Engineer: The target is hydrogenase 3 maturation protease from Pseudomonadota: MTGVIFTVGNSLMGDDGAGPLLAELLEANPAAGWSVIDGGATPENVMHCVRAENPDRVLLIDAADMQLPPGTVCRIEEADVAKQFLITTHAIPLDILIASLRETVPLVTFVGIQPAVVTFYGEMTPSVKAGVEGLHRSLIQETNPDDLPTVAERHEEKSVTEV

The starting nanobody is: QVQLQESGGGLVQAGGSLRLSCAASGTSFYILKMGWYRQAPGKEREFVATIELFGFTNYADSVKGRFTISRDNAKNTVYLQMNSLKPEDTAVYYCAVKVLKAGFGSPPEDYWGQGTQVTVSS

The two are predicted to dock like this:
Amino acid sequence: MTGVIFTVGNSLMGDDGAGPLLAELLEANPAAGWSVIDGGATPENVMHCVRAENPDRVLLIDAADMQLPPGTVCRIEEADVAKQFLITTHAIPLDILIASLRETVPLVTFVGIQPAVVTFYGEMTPSVKAGVEGLHRSLIQETNPDDLPTVAERHEEKSVTEV
Amino acid sequence: QVQLQESGGGLVQAGGSLRLSCAASGTSFYILKMGWYRQAPGKEREFVATIELFGFTNYADSVKGRFTISRDNAKNTVYLQMNSLKPEDTAVYYCAVKVLKAGFGSPPEDYWGQGTQVTVSS
Repeated sequence: MTGVIFTVGNSLMGDDGAGPLLAELLEANPAAGWSVIDGGATPENVMHCVRAENPDRVLLIDAADMQLPPGTVCRIEEADVAKQFLITTHAIPLDILIASLRETVPLVTFVGIQPAVVTFYGEMTPSVKAGVEGLHRSLIQETNPDDLPTVAERHEEKSVTEV
Repeated sequence: QVQLQESGGGLVQAGGSLRLSCAASGTSFYILKMGWYRQAPGKEREFVATIELFGFTNYADSVKGRFTISRDNAKNTVYLQMNSLKPEDTAVYYCAVKVLKAGFGSPPEDYWGQGTQVTVSS
């Protein structure tokens, strides 16, 4: 299998730079079997680059409000996208981007990174940076992305640990 | 519901041109892909061309270089410019759209037009 890691976000907007940071890390230290395309704030404008690689799978990476602790990394299922995550900083809804990718890509996985702060010219928070670095390490180590916890699984963990 | 209105078919001499149009109307939706299929008498319906929301096009080999598909996203309308028409292009041409209609997580749905006749005389 060959894959593309397709990142989304705005590096000028604090934790919304999570995707772009992952792309930078992967450019410097690639994961075997993955190429990276940084979609920035307007990923629809670079969709042609993803199509040209004709990948077997795409990991779509974006900061997403999953109502979890900052820096948490989750696989986001379609039900979660439809009902739980409506806050984005880019021009097109991610469900539309995902549906368009699935026209030619057999396996599209959405991976969210929980932000703490999204502000103009803000720095990325340490927890989000750690989350991105952790995801990068797991990809280098060839961990199957399908082994990432879902949003629902992370919320179950949160409920068990509440006092 | 999505409703499709096709137009632009008719009779034309070989070597001529026609432009088909298909407008999609209805409640709020995104049209992920629009396209044209055709069916000649006694044959199976065959793919002609598609265009996706972000502009990606695909054409059947039999029409490449002669037909051009385009879309106007503001009007939810797809066009098929058919040049250098041949008698073997004679068929009923069907508009088809793939839409994302209900909230997130709903599968895309396909809708088909009633068809418009294109006849190319020799």

Where does it sit?

Analyst: On a mostly helical surface. Numbering each chain sequentially, the binder's CDR1 places Y30 on target I96 and L32 on target A99. In CDR2, F54 and F56 cover the region around target M47, and E52 pairs with target R51. In CDR3, L100 and F104 lie against target D95. Binder K33 and K98 both form salt bridges to target E103. All structures and binding effects here are computed by a model, not measured.

Engineer: Take the binder mutations F56→G and K98→R. Is that candidate worse at binding than its parent, the best design so far?

Analyst: Yes, it is predicted to be far worse. In the parent, F56 rests on target M47, H48 and R51, and K98 pairs with target E103. The candidate has no reliable pose, and neither mutation can be singled out.

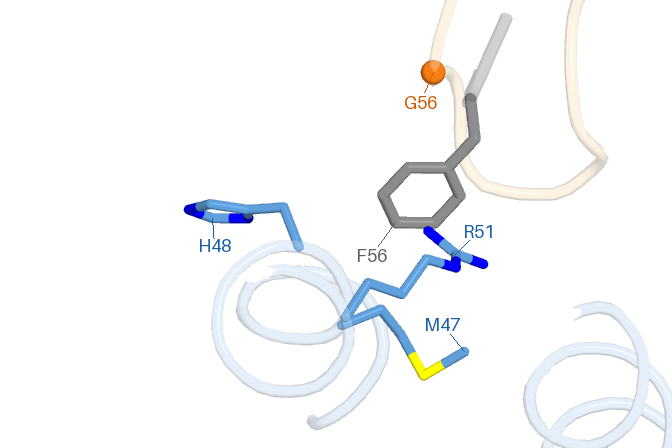
F56→G beside target M47, H48 and R51, with the old side chain in gray, the new in orange and the target in blue. In every panel, a dashed line is a polar contact in that particular model; the text follows the consensus of the predictions, so the two can differ.

Engineer: Does F56→L with L100→R retain less affinity?

Analyst: Yes, far less is predicted. Leucine shrinks the side chain at 56, while arginine puts a charge where L100 touches target D95 and I96. With no dependable pose, the contacts can't explain the loss.

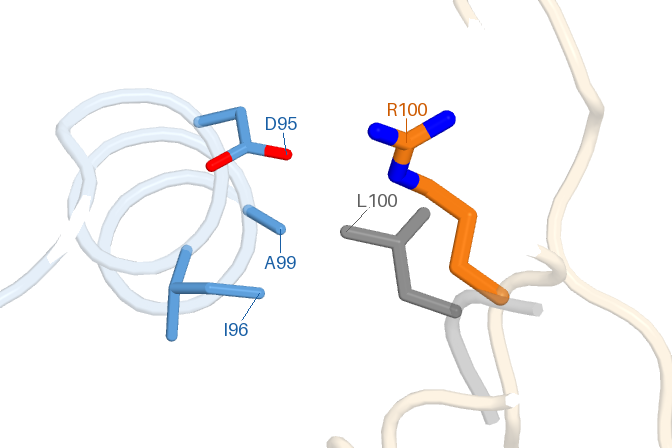
L100→R, laid onto the parent's pose, near target D95, I96 and A99.

Engineer: Might K98→R with F104→W make a weaker binder?

Analyst: Yes, a weaker one is expected. Both enlarge a contacting side chain, K98 at target E103 and F104 at target V81 and D95. The chemistry is conserved, yet the placement becomes uncertain.

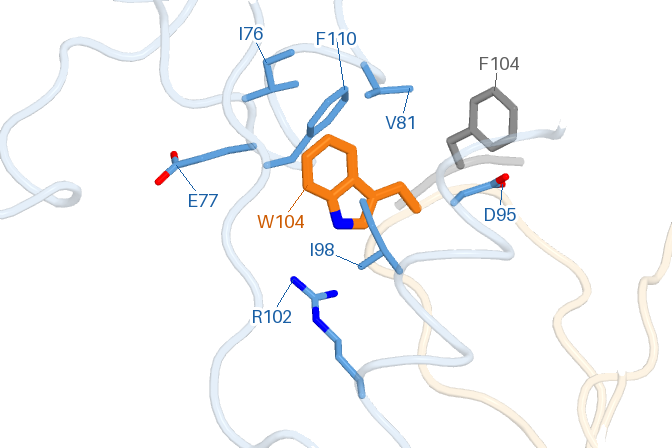
F104→W among target residues including V81, D95, I98 and F110.

Engineer: Is K33→R with F104→W worse?

Analyst: Yes, predicted binding is worse. This alters the other lysine bridging to target E103, and again no clear pose emerges. F104→W is common to both candidates, but neither isolates it.

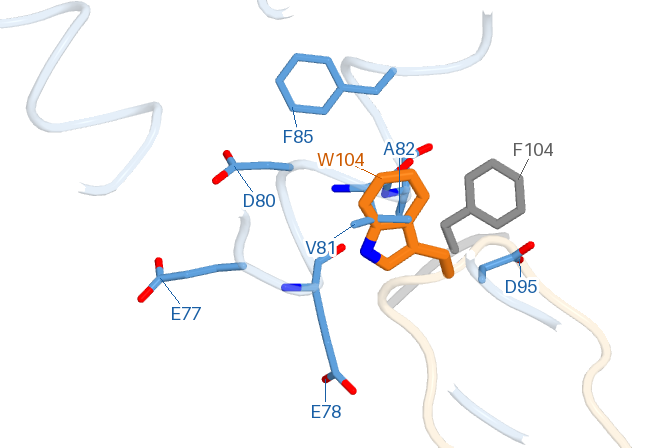
F104→W, laid onto the parent's pose, near target residues including V81, F85 and D95.

Engineer: Does F56→D alone retain less affinity?

Analyst: Yes, it is predicted to retain less. An acid might seem suited to target R51, but it replaces the ring lying on target M47, H48 and R51, and the candidate finds no settled position.

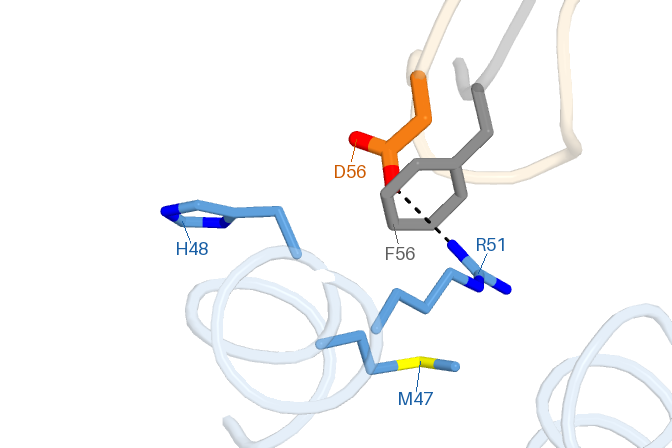
F56→D beside target M47, H48 and R51.

Engineer: Could E52→L with L100→K weaken binding?

Analyst: No, predicted binding is stronger, and this becomes the parent. Binder E52 has a salt bridge to target R51 but also sits close to the like-charged target E103. Leucine gives up the bridge and keeps the E103 contact without the repulsion. Binder K100 pairs with target D95 while its aliphatic stem lies on target I96 and A99. Binder F54 also reaches target L97, binder A102 meets target P93, and binder G103 makes a backbone hydrogen bond to target D95. Better charge matching is a plausible cause, though the mutations come together.

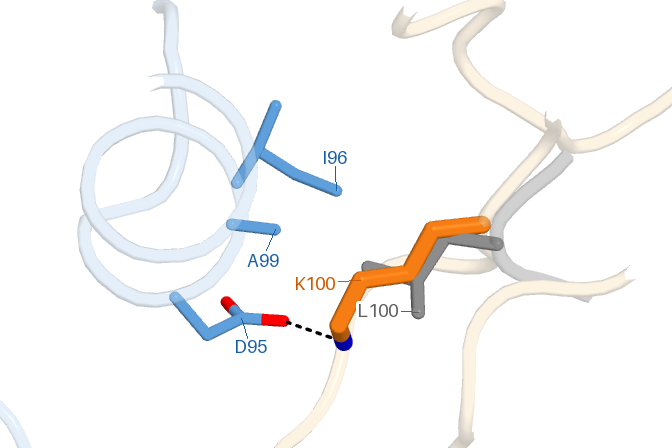
L100→K beside target D95, I96 and A99.

Engineer: Is Y30→E with L53→W worse than that parent?

Analyst: Yes, far worse in the prediction. Binder Y30 covers the nonpolar target residues I92, P93 and I96, while L53 only grazes target I96 and S100. A charge on that patch or extra bulk beside it could be responsible, but there is no trustworthy pose to decide.

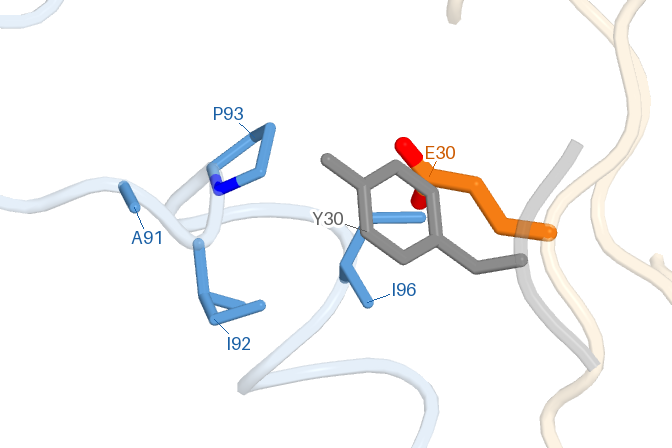
Y30→E, laid onto the parent's pose, near target A91, I92, P93 and I96.

Engineer: Does F56→G by itself retain less affinity?

Analyst: No, it is predicted to hold more, and it is carried forward. Position 56 gives up target M47, H48 and R51, but binder L52 now packs against R51, and binder F54 and G55 make backbone hydrogen bonds to it. Removing the ring seems to let CDR2 settle around that arginine. The earlier loss with F56→G involves K98→R and a different parent, so context matters.

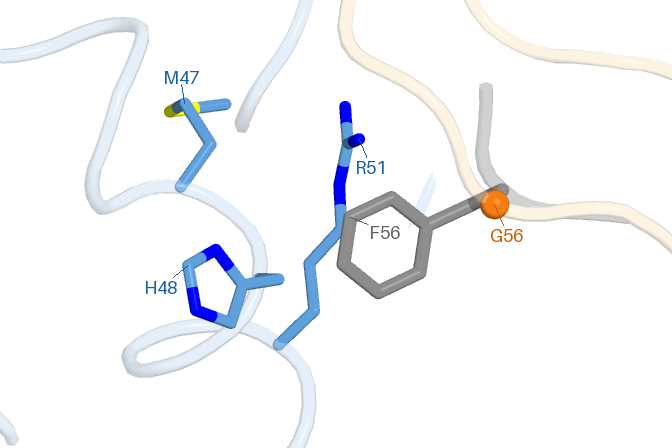
F56→G beside target M47, H48 and R51.

Engineer: Might Y30→H give a weaker binder?

Analyst: Yes, a much weaker one is predicted. Tyrosine spans target P93 and I96, whereas histidine keeps only I96. The smaller, more polar ring probably covers this patch poorly, though the drop is large for so modest a change in contacts.

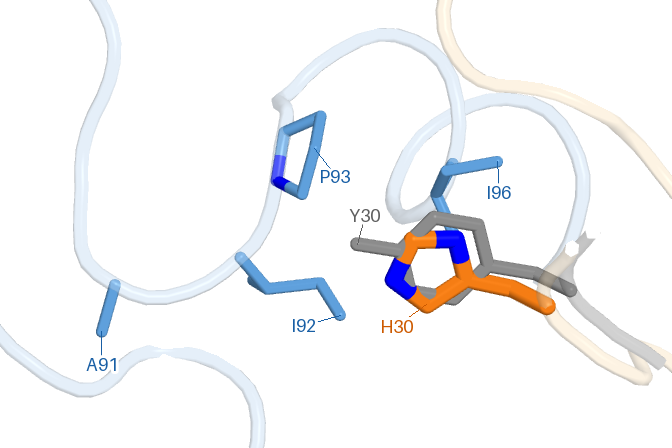
Y30→H near target A91, I92, P93 and I96.

Engineer: Is F54→M worse at binding?

Analyst: Yes, it is computed to be worse. Methionine keeps target E44 and M47 but loses target I92 and S100. The backbone hydrogen bonds from binder 54 and 55 to target R51 disappear too. That suggests the rigid ring both fills the site and holds the loop in place.

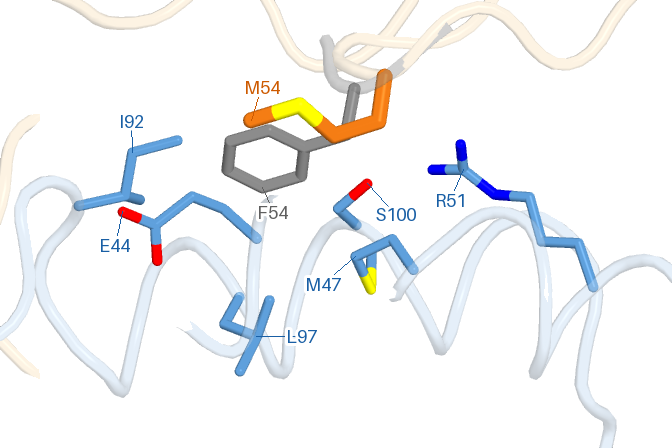
F54→M among target E44, M47, R51, I92, L97 and S100.

Engineer: Does F54→K with F104→W retain less affinity?

Analyst: Yes, the prediction is far less. The parent's F54 sits on the patch around target M47, and its F104 on target V81, I87, D95, I98 and F110. No convincing pose remains. Lysine seems a poor fit where even methionine falls short, but its effect isn't separated from the tryptophan's.

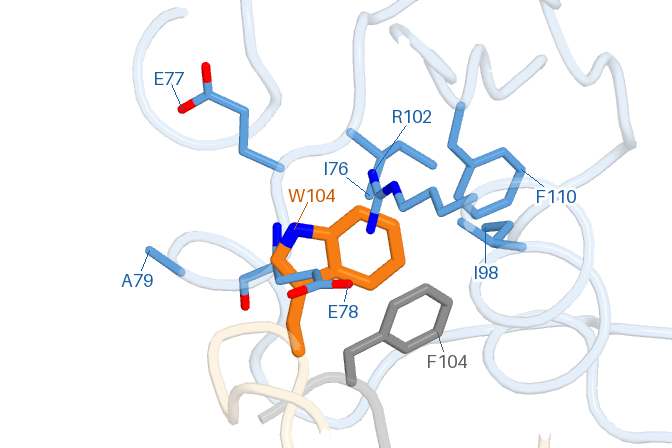
F104→W, laid onto the parent's pose, near target residues including I76, I98 and F110.

Engineer: Could K33→R, G55→S, F104→W and P108→E together weaken binding?

Analyst: No, they are predicted to strengthen it, giving a new parent. Binder R33 keeps the salt bridge to target E103, and S55 keeps the backbone hydrogen bond to target R51. Binder W104 loses target I87 but adds L86 and L94, retaining V81, D95, I98 and F110. Binder P108 has no lasting contact, and its replacement sits near target E103, an apparently unfavorable pairing of acids. Broader hydrophobic packing may help, but no single mutation earns the credit. K33→R with F104→W loses on the starting design, so the pair's effect seems to depend on its surroundings.

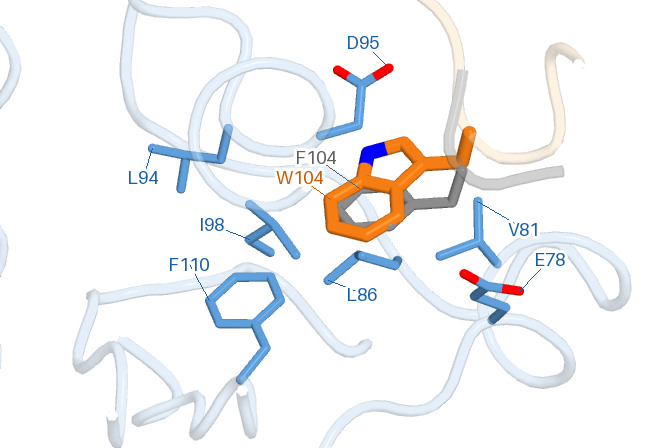
F104→W among target residues including V81, L86, L94, D95, I98 and F110.

Engineer: Is A102→I with G103→T worse?

Analyst: Yes, predicted binding falls. Binder 102 loses target P93, and binder 103 trades its backbone hydrogen bond to target D95 for a glancing touch. Binder W104 also loses target L86, I98 and F110. Two adjacent beta-branched residues may distort the CDR3 turn that positions the tryptophan.

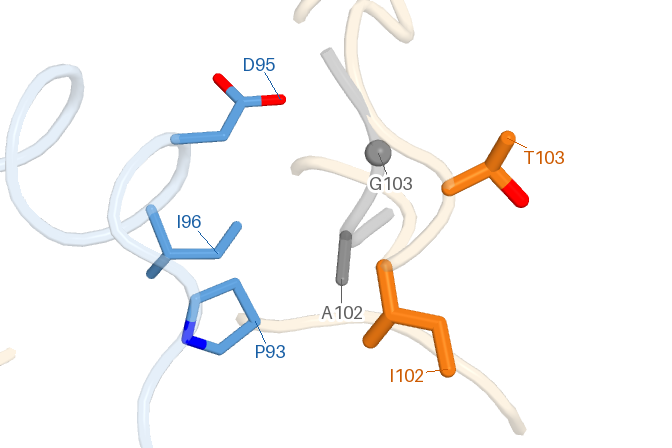
A102→I and G103→T near target P93, D95 and I96.

Engineer: Does G103→R retain less affinity?

Analyst: No, about the same is predicted, so the parent stays. The backbone hydrogen bond to target D95 survives, and binder A102 adds a contact with target I96, but the arginine forms no salt bridge. Glycine is apparently not essential here.

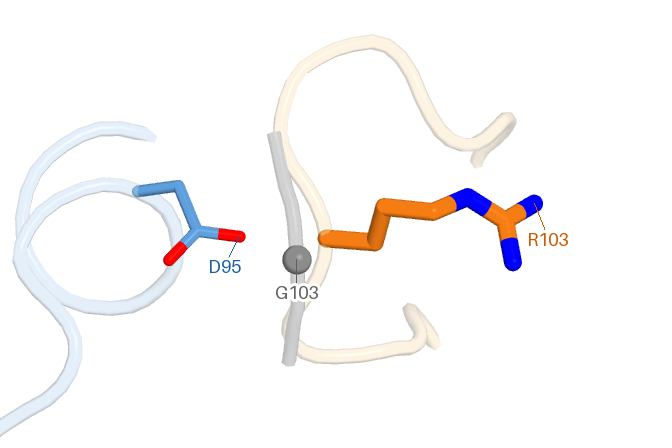
G103→R beside target D95.

Engineer: Might N58→K make a weaker binder?

Analyst: No, the two are modelled as roughly equivalent, and the parent is kept. Neither side chain at this CDR2 position makes lasting contact with the target, so the new charge has no evident partner.

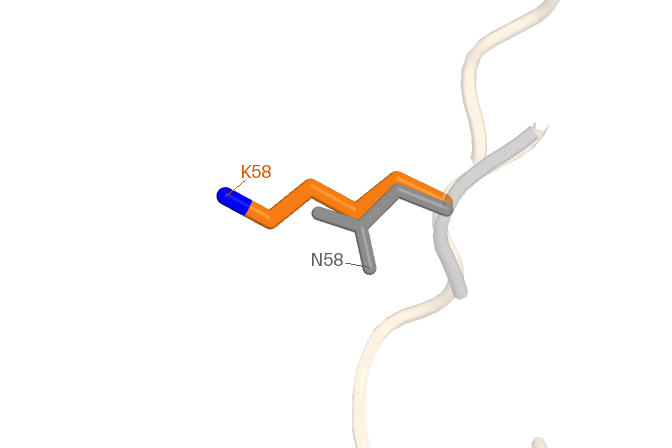
N58→K, with no target residue close enough to be drawn.

Engineer: Is L32→Y worse at binding?

Analyst: Yes, it is predicted to be far worse. Tyrosine extends beyond leucine's contact with target A99 to reach target S100 and E103, and binder S55 gains a hydrogen bond to the backbone of target H48. However, binder K98 loses its salt bridge to target E103, and binder K100 comes off target A99. The ring probably crowds out more valuable interactions than it adds.

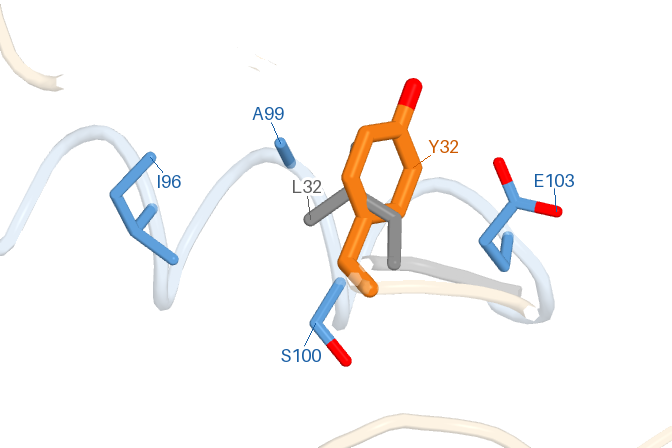
L32→Y near target I96, A99, S100 and E103.

Engineer: Does the reversion L52→E retain less affinity?

Analyst: Yes, less is expected. Both side chains touch target R51 and E103, but glutamate brings back the like charge near E103 without restoring the R51 salt bridge. This isolates position 52 and supports leucine over an acid in this parent.

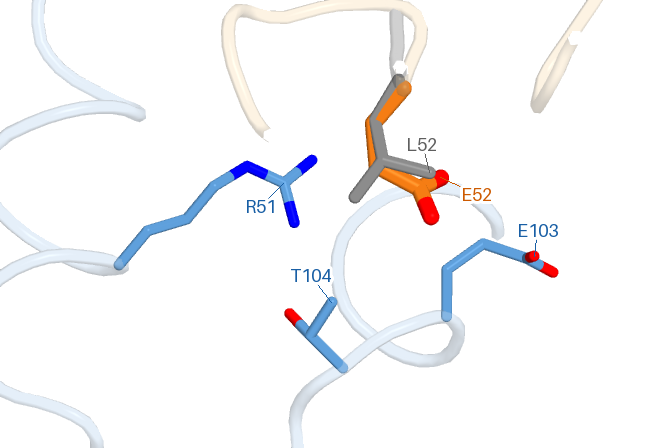
L52→E near target R51, E103 and T104.

Engineer: Could Y30→F, L53→F, F54→P and K100→F weaken binding?

Analyst: Yes, the predicted weakening is large, and no credible pose remains. In the parent, Y30 covers target P93 and I96, L53 makes backbone hydrogen bonds to target R51 and S100, F54 packs around target M47, and K100 pairs with target D95. Proline removes the ring at 54 and constrains the loop, and phenylalanine at 100 cannot form a salt bridge, but the individual effects are unresolved.

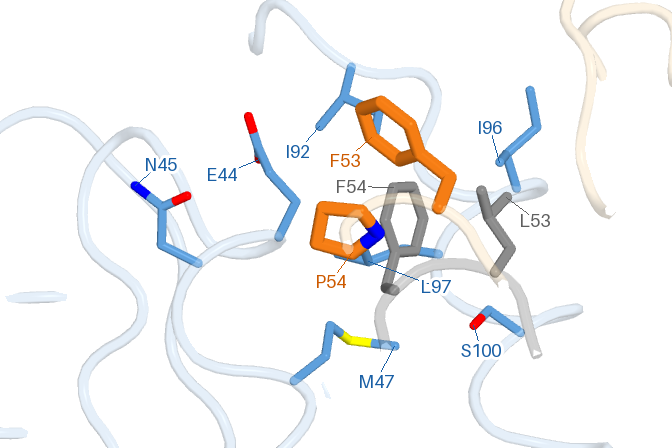
F54→P and L53→F near target residues including E44, M47, I96, L97 and S100.

Engineer: Which design is best overall?

Analyst: The one carrying K33→R, E52→L, G55→S, F56→G, L100→K, F104→W and P108→E. It is predicted to bind far better than the start, with moderate confidence in the interface. Its sequence is: QVQLQESGGGLVQAGGSLRLSCAASGTSFYILRMGWYRQAPGKEREFVATILLFSGTNYADSVKGRFTISRDNAKNTVYLQMNSLKPEDTAVYYCAVKVKKAGWGSPEEDYWGQGTQVTVSS

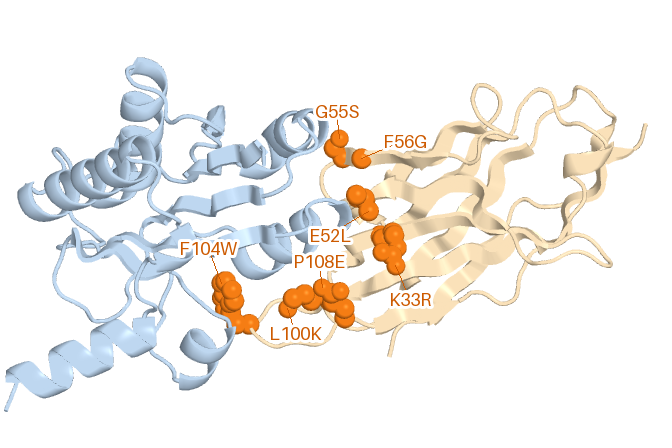
The final complex, with the target pale blue, the binder pale orange and side chains that differ from the start as orange spheres.

Engineer: What does this target want from a binder?

Analyst: The predictions favor aromatic rings on its nonpolar patches: binder Y30 on target P93 and I96, binder F54 around target M47 and L97, and a large ring at binder 104 among target V81, L94, I98 and F110. They favor positive partners for its acids, with binder 33 and 98 at target E103 and lysine at binder 100 for target D95. Around target R51, they favor leucine at binder 52 and, alongside it, glycine at 56, leaving the CDR2 backbone to hydrogen bond.

They disfavor an acid at binder 52, a bulky ring at 32, smaller or more flexible replacements for the rings at 30 and 54, and paired beta-branched residues at 102 and 103. Several mutations appear in both gains and losses, so each needs judging in the design that carries it.